Side chains at a nanobody interface with a DUF721 protein

The target is a DUF721 domain-containing protein from Actinomycetota: MSRRAPRPLTAALDSLTAGLAPPGLIAEVQRVWRDAVGAEVARVASPVSERDGTVTVVCESATWAQELELLGPTLAEALNARLRTARVRGLRCRVQR

The starting binder is a nanobody (VHH): QVQLQESGGGLVQAGGSLKLSCTASGLTSSIKTMGWFRQIARKKREFVASIRWSDGSTNYLDSVKGRFIISRDDAKNTLYLQMNSLKPEDTAVYYCAALNSRLLLDSEDFYGYWGQGTQVTVSS

Predicted starting complex, target first:
């Protein structure tokens, strides 16, 4: 019978330190958003979440969402230039209800 | 490929006026928005004004509203910036910029085409 060492203390410490870790990618994106996109875009569009490097942005209108998605690569580069690690791979824009 | 050339800069007394011009050449059909930025020393370029080429809609930096007027002449592919009531803090290198989007964007990161700049100096 083989016994594998459990990780109860290590898992508990990782959980505790995870709660004290620096903010995730979405928080960093939100911090630099206005500088990257400017005041006009920041007024009408907000980053709300991130998954696997794709930042979801909520926009006031379909026109804003469509135009910002077309500028997605430029936006991602502008964000990554201001982040400690270049982790943004793309943007997805949605219209706010 | 688009080329932008600014002109009209110079030395002017506080309270005076100056009109900047920017002529676009090359593949100008891709330009949908143009704007002016300014740079003081080696700092990041600050947005001044932008105009949508199709309908003339404008956006201005708050501190220049009412003093600066952006306009365009479609027939000459020329962008203008009329600067009135100039202040010493308006002293900068002014850059013309162009963008392939209808949005009146105010971040330099979106603009893909740039002129070489024209110096405006406002003496007190």
């Amino acid at each position: 019978m083989s016994r594998r060492a459990p990780r109860p203390l290590t898992a508990a410490l990782d959980s505790l330190t995870a709660g004290l870790a620096p903010p995730g990618l979405i928080a960093e994106v939100q911090r630099v958003w206005r500088d990257a996109v400017g005041a006009e875009v920041a007024r009408v569009a907000s980053p709300v979440s991130e998954r696997d490097g794709t930042v979801t942005v909520v926009c006031e209108s379909a026109t804003w969402a469509q135009e910002l998605e077309l500028l997605g690569p430029t936006l991602a580069e502008a964000l990554n230039a201001r982040l400690r690690t270049a982790r943004v791979r793309g943007l997805r824009c949605r219209v706010q209800r | 490929q688009v080329q932008l050339q600014e002109s009209g800069g110079g030395l002017v007394q506080a309270g005076g006026s100056l009109k900047l011009s920017c002529t676009a050449s090359g593949l100008t059909s891709s330009i949908k928005t143009m704007g002016w930025f300014r740079q003081i020393a080696r700092k990041k370029r600050e947005f001044v004004a932008s105009i949508r080429w199709s309908d003339g809609s404008t956006n201005y930096l708050d501190s220049v509203k009412g003093r600066f007027i952006i306009s365009r002449d479609d027939a000459k592919n020329t962008l203008y910036l009329q600067m009135n009531s100039l202040k010493p803090e308006d002293t900068a290198v002014y850059y013309c910029a162009a963008l392939n989007s209808r949005l009146l964007l105010d971040s330099e990161d979106f603009y893909g085409y740039w002129g070489q700049g024209t110096q405006v100096t406002v003496s007190s």

The site is mostly helical. It combines the target's hydrophobic V37, V41, V44, W64, L68, L71 and L75 with charged residues such as E40, E67 and R82. The nanobody meets it mainly through its CDR3 loop, where all changes lie unless noted. Numbering is sequential along each chain and follows no antibody scheme. Every structure and effect on binding here comes from computation, with nothing measured.

Q: Binder N100 has no steady target contact, while S101 hydrogen-bonds to target E67 and rests against L71. What does N100G/S101P do?

A: It is predicted to weaken binding greatly, and no reliable pose emerges. Proline removes the hydroxyl, and both changes may disturb the shape of the loop.

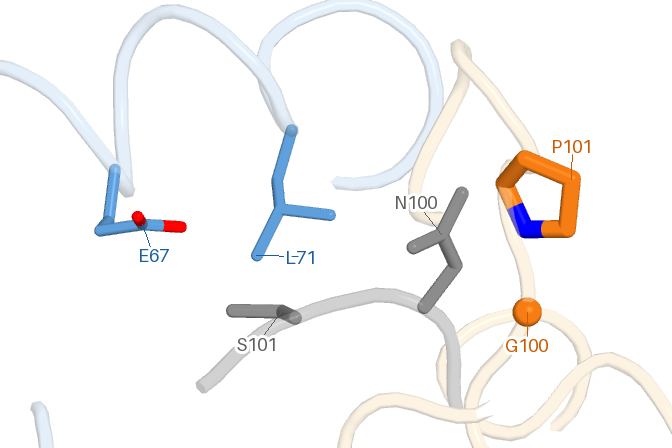
N100G/S101P overlaid on the earlier pose near target E67 and L71, with old side chains gray, new ones orange and target residues blue. Each close-up shows one of several predicted models, with close polar atoms joined by dashes; the description keeps to bonds found in a majority of the models.

Q: Binder F110 lies against target V37, V41, L71 and L75. What if it changes along with S101, the partner of target E67, in S101L/F110G?

A: The calculation strongly disfavors the pair and cannot place the binder with confidence. Glycine probably leaves a hydrophobic patch uncovered, though leucine also gives up a hydrogen bond.

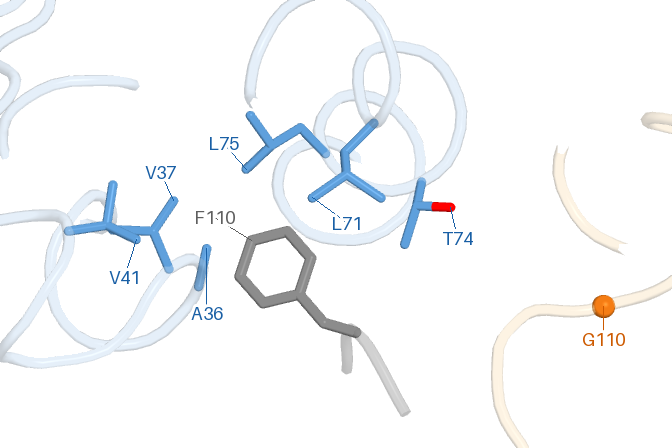
F110G overlaid on the earlier pose near target V37, V41, L71 and L75.

Q: Binder D106 hydrogen-bonds to the backbone of target A39 and E40, and F110 covers the patch around target V37. How does D106Y/F110Y fare?

A: This is a far poorer predicted binder, with an uncertain pose. Aspartate suits the exposed backbone amides near the start of a helix, a role tyrosine may be unable to fill.

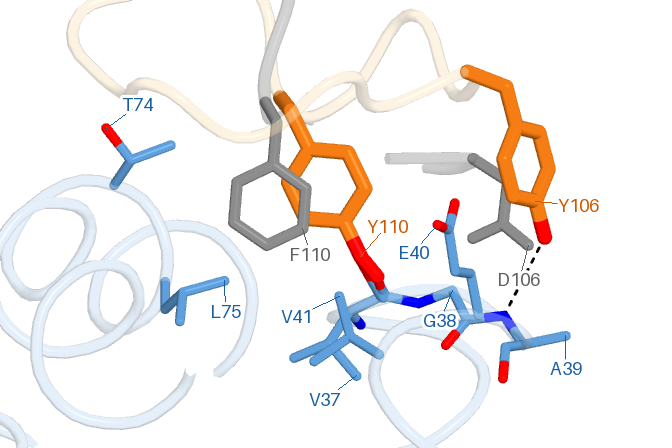
D106Y/F110Y near target V37, A39, E40 and L75.

Q: Binder L103 contacts target W64 and E67, while S107 touches target V37 and hydrogen-bonds to the A36 backbone. What follows from L103N/S107R?

A: Predicted binding falls sharply, leaving no dependable model. Asparagine may be too polar beside the tryptophan, or arginine too bulky for the space serine occupies.

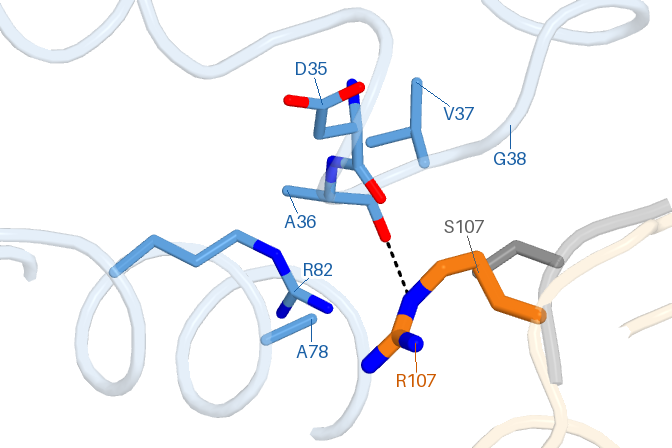
S107R near target D35, A36, V37 and R82.

Q: Binder R102 grazes target E67, L103 leans on target W64 and E67, and L104 brushes target E40. What about R102Y/L103Q/L104F?

A: The trio is heavily disfavored by the calculation, and its contacts are uncertain. Lost hydrophobic packing at 103 is one possible cause, but no change is isolated.

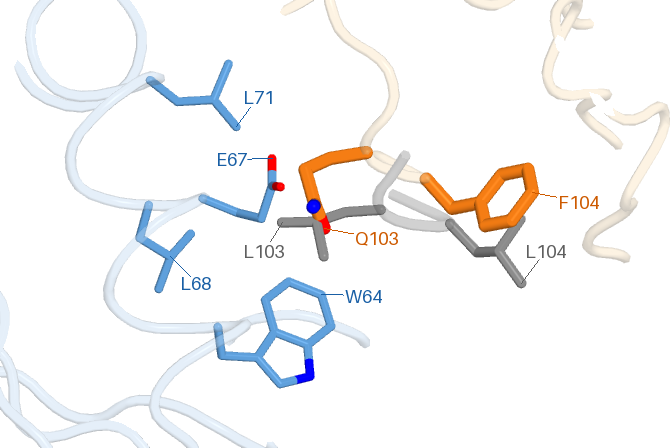
L103Q/L104F near target W64, E67, L68 and L71.

Q: Binder L104 skims target E40, L105 touches target W64, and S107 bonds to the target's A36 backbone. What comes of L104V/L105V/S107N?

A: Binding is predicted to be much weaker, with no trustworthy pose. Valines are shorter and branch closer to the backbone, which may not suit this loop.

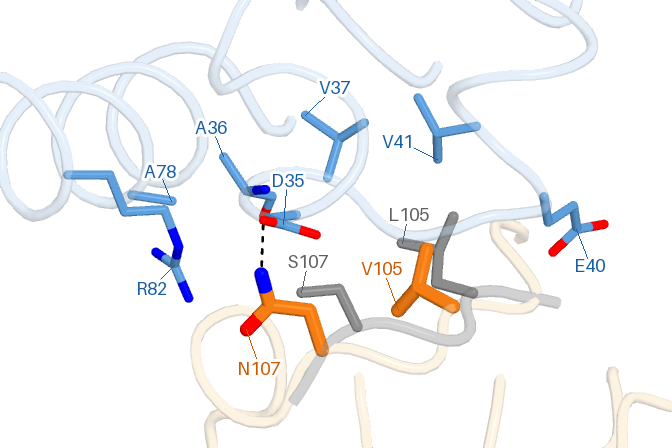
L105V/S107N near target A36, V37, E40 and V41.

Q: Binder L103 sits against target W64 and E67, and D109 touches target A78 and forms a salt bridge with R82. What does L103F/D109Q bring?

A: It is predicted to strengthen binding and becomes the running best. The pose shifts, and F103 reaches target E40, V41, V44, W64, E67, L68 and L71. Q109 keeps the A78 contact without the salt bridge. Binder K32 and R52 gain salt bridges to target E67 and E40 respectively, and binder R102 gains a backbone hydrogen bond to E67, while D106 loses its hold on target G38 and A39. The ring plausibly fills a hydrophobic hollow between helices, although the two changes share the credit.

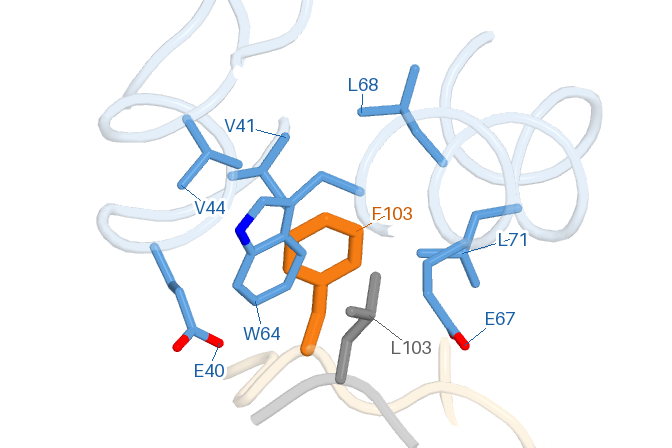
L103F among target V41, V44, W64, L68 and L71.

Q: In this pose, binder W53 in CDR2 and S107 lack steady contacts, and F110 meets target T74, L75 and A78. How does W53L/S107V/F110L compare?

A: It is a much poorer predicted binder that cannot be placed reliably. The contacts offer no clear explanation, though W53 might support the nanobody's own loops.

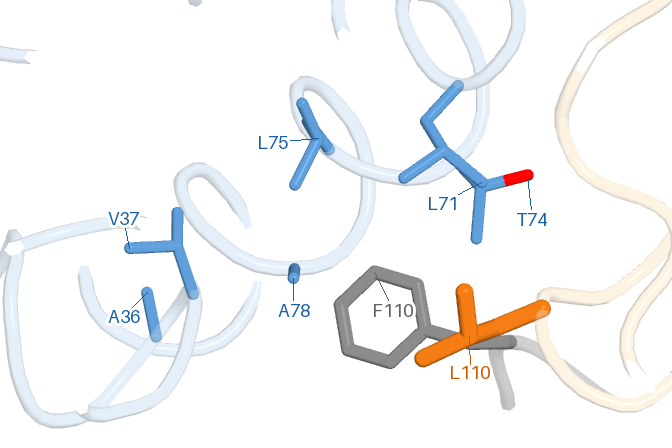
F110L overlaid on the earlier pose near target V37, T74, L75 and A78.

Q: Binder T33 in CDR1 has no steady contact, while R102 lies against target W64 and E67, with its backbone bond to the latter. What happens with T33G/R102N?

A: The calculation disfavors it by a wide margin and settles on no pose. Glycine might loosen CDR1, but this trial cannot separate the changes.

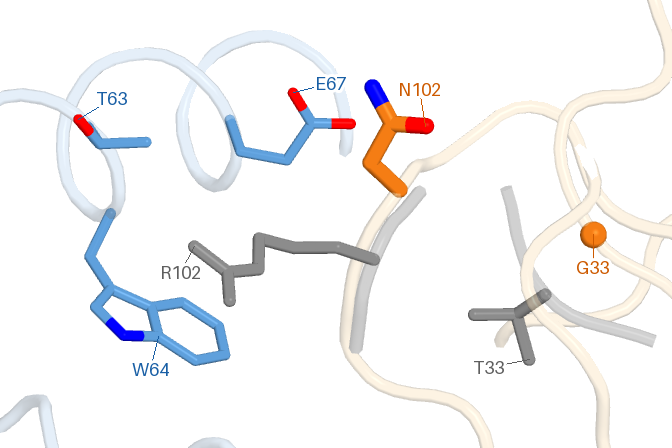
T33G/R102N near target T63, W64 and E67.

Q: Binder S54 in CDR2 makes no steady contact, L99 just reaches target L71, and R102 contacts target W64 and E67. What about S54K/L99T/R102N?

A: This is strongly favored by the calculation, and all three changes join the running best. N102 keeps the backbone bond to target E67 and adds another hydrogen bond to it, while binder K32 loses its salt bridge. Neither K54 nor T99 contacts the target steadily. A short amide seems to suit the glutamate, yet R102N also appears in the previous trial, so the accompanying changes evidently matter.

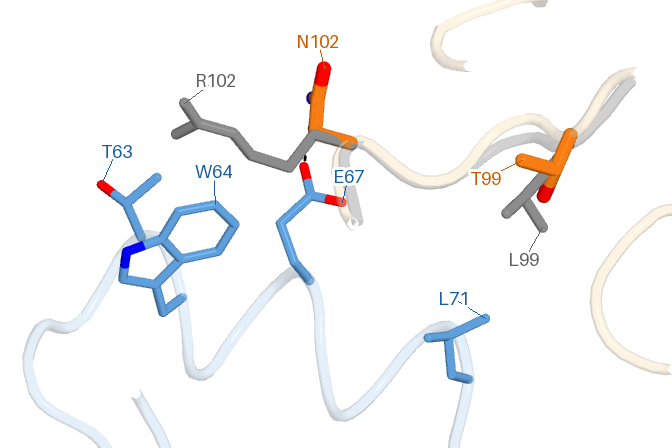
L99T/R102N near target W64, E67 and L71.

Q: Binder L104 now rests on target E40 and makes a backbone hydrogen bond to it, while L105 touches target L71. What does L104R/L105F do?

A: It is predicted to weaken binding greatly. R104 forms a salt bridge with E40 but loses the backbone bond and approaches the target's R43. F105 touches target V41 and L71. Charge repulsion and the lost bond may outweigh the new contacts.

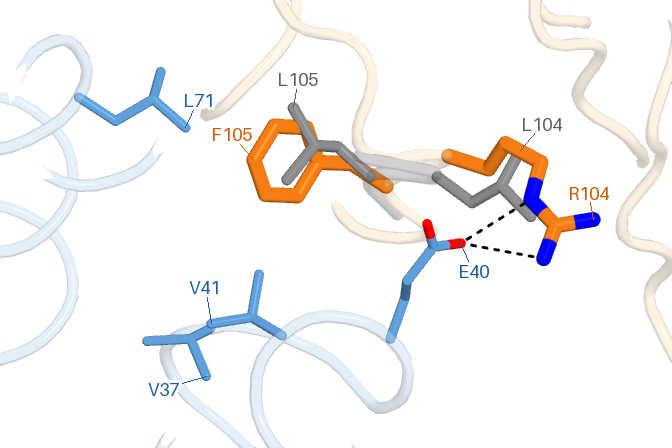
L104R/L105F near target V37, E40, V41 and L71.

Q: Binder N100 has no steady partner, S101 touches target L71, and F103 spans the hollow from target V41 to W64. How does N100S/S101V/F103L fare?

A: The result is a far poorer predicted binder. V101 still touches L71, but L103 reaches only target W64 and E67. The pose shifts, and although binder D106 and Q109 gain bonds to the target backbone, R52 loses its salt bridge and N102 its hydrogen bonds. This suggests that the phenylalanine anchors the pose those polar contacts need.

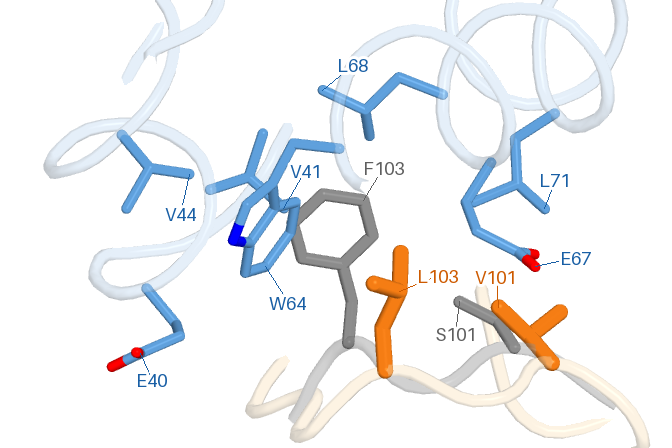
S101V/F103L near target V41, W64, E67 and L71.

Q: Binder L104 holds target E40, whereas D106 only grazes target G38 and A39. What follows from L104A/D106G?

A: Modelled binding drops steeply, and the pose is unresolved. Trimming both side chains probably removes packing and makes the loop more flexible.

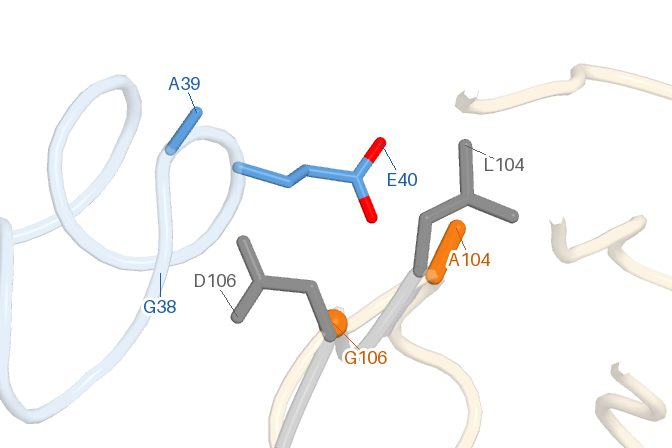
L104A/D106G overlaid on the earlier pose near target G38, A39 and E40.

Q: Binder L104 and L105 lie against target E40 and L71 respectively. What is the effect of L104I/L105I?

A: The calculation strongly disfavors it and yields no convincing complex. Isoleucine matches leucine in size and is similarly hydrophobic, so branching next to the backbone is the likely difficulty at one or both positions.

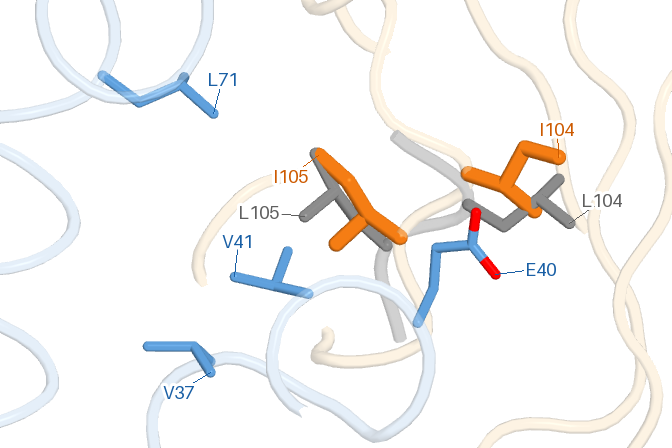
L104I/L105I near target V37, E40, V41 and L71.

Q: Binder N102 hydrogen-bonds to target E67, and F103 occupies the hollow beside target W64. What about N102H/F103W?

A: Much weaker binding is predicted, with no secure placement. Tryptophan may be too large for the hollow, and histidine may not reproduce the bonding geometry of the amide.

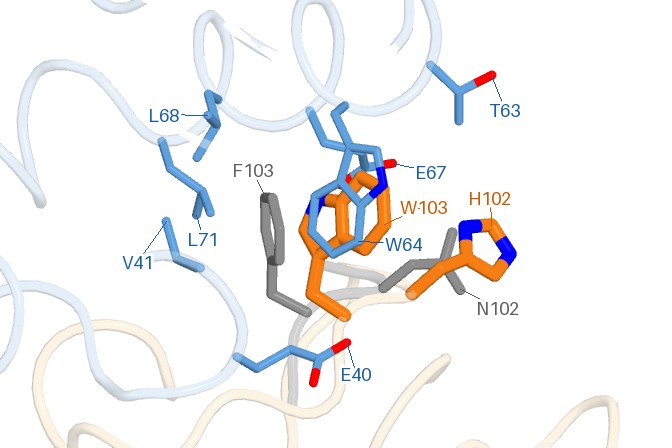
N102H/F103W near target V41, W64, E67 and L68.

Q: Binder F103 contacts target V41, V44 and L68 among others, and L104 rests on target E40. What comes of F103Y/L104N?

A: It makes a much poorer predicted binder whose contacts cannot be trusted. Burying a hydroxyl among hydrophobic residues could be costly, as could losing the leucine's packing.

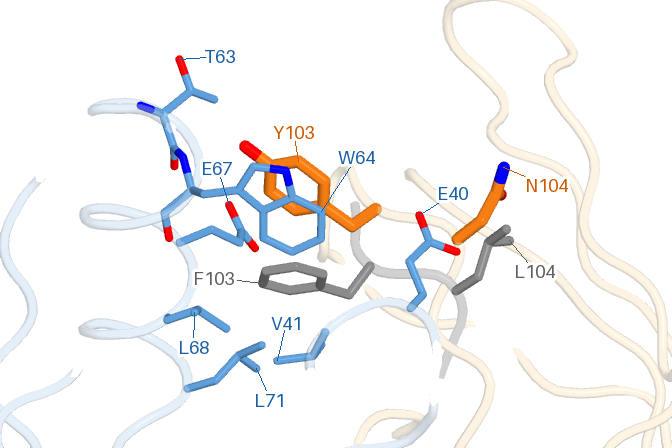
F103Y/L104N near target E40, V41, W64 and L68.

Q: Binder L104 meets target E40, L105 meets target L71, and D106 brushes target G38 and A39. How does L104V/L105I/D106N compare?

A: It is heavily disfavored by the calculation, without a dependable pose. This fits a preference for leucine's shape at 104 and 105, though the lost charge at 106 may contribute.

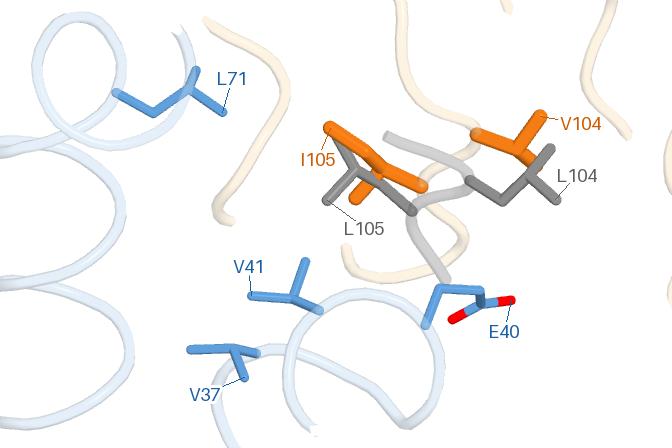
L104V/L105I near target V37, E40, V41 and L71.

Q: Binder S107 has no steady contact, and F110 lies on target V37, T74 and L75. What does S107V/F110L do?

A: It is predicted to strengthen binding and becomes the running best. L110 keeps the same partners, and V107 lightly touches target D35 through G38 and R82. Binder D106 regains target G38 and its bond to the A39 backbone, and Q109 gains a hydrogen bond to target R82. The pair may let the loop settle more closely. Its earlier appearance includes W53L and precedes S54K/L99T/R102N, and either difference could explain the contrast.

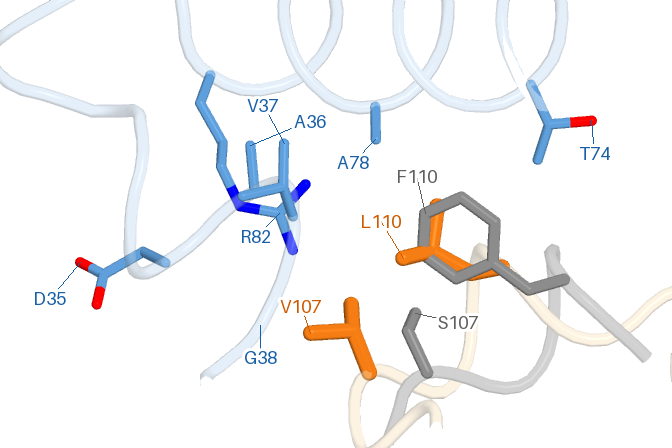
S107V/F110L near target A36, V37, T74 and R82.

Q: Binder F103 sits between target V41 and W64, while L110 covers target V37, T74 and L75. What happens with F103H/L110T?

A: Predicted binding weakens greatly, and no pose is reliable. Both replacements are more polar, which probably suits these hydrophobic surfaces poorly.

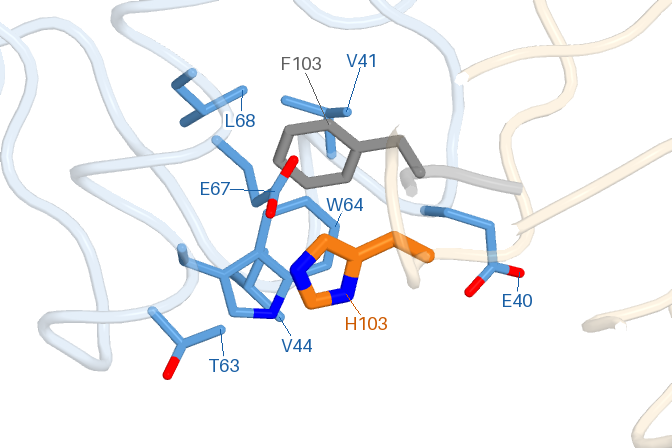
F103H near target V41, V44, W64 and L68.

The overall best design carries S54K/L99T/R102N/L103F/S107V/D109Q/F110L. It is a far better predicted binder than the start, with a confidently modelled interface.

Its sequence is: QVQLQESGGGLVQAGGSLKLSCTASGLTSSIKTMGWFRQIARKKREFVASIRWKDGSTNYLDSVKGRFIISRDDAKNTLYLQMNSLKPEDTAVYYCAATNSNFLLDVEQLYGYWGQGTQVTVSS

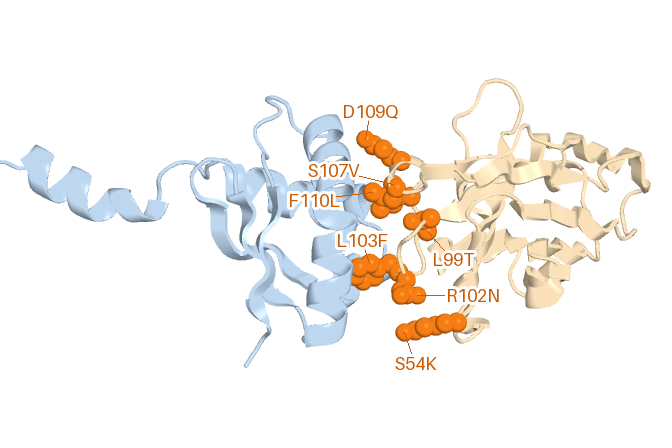
The whole final complex, with the target pale blue, the binder pale orange and side chains that differ from the start as orange spheres.

The predictions favor a binder whose CDR3 covers the target's hydrophobic surface and bonds to the polar groups around it. Phenylalanine at 103 appears central, reaching target V41, V44, W64 and L68. Leucines at 104, 105 and 110 cover target E40, L71 and the patch around V37 respectively, with serine at 101 also against L71 and valine at 107 on the margin. Among the polar contacts, binder N102 pairs with target E67, R52 with target E40, D106 with the target's A39 backbone, and Q109 with target R82 and the E77 backbone.

The predictions disfavor designs with a smaller, larger or more polar residue in place of F103, valine or isoleucine at 104 and 105, arginine at 104, or new glycines or proline in the loops. Because every trial combines changes, these preferences are inferences, and the same change can fare differently in different company.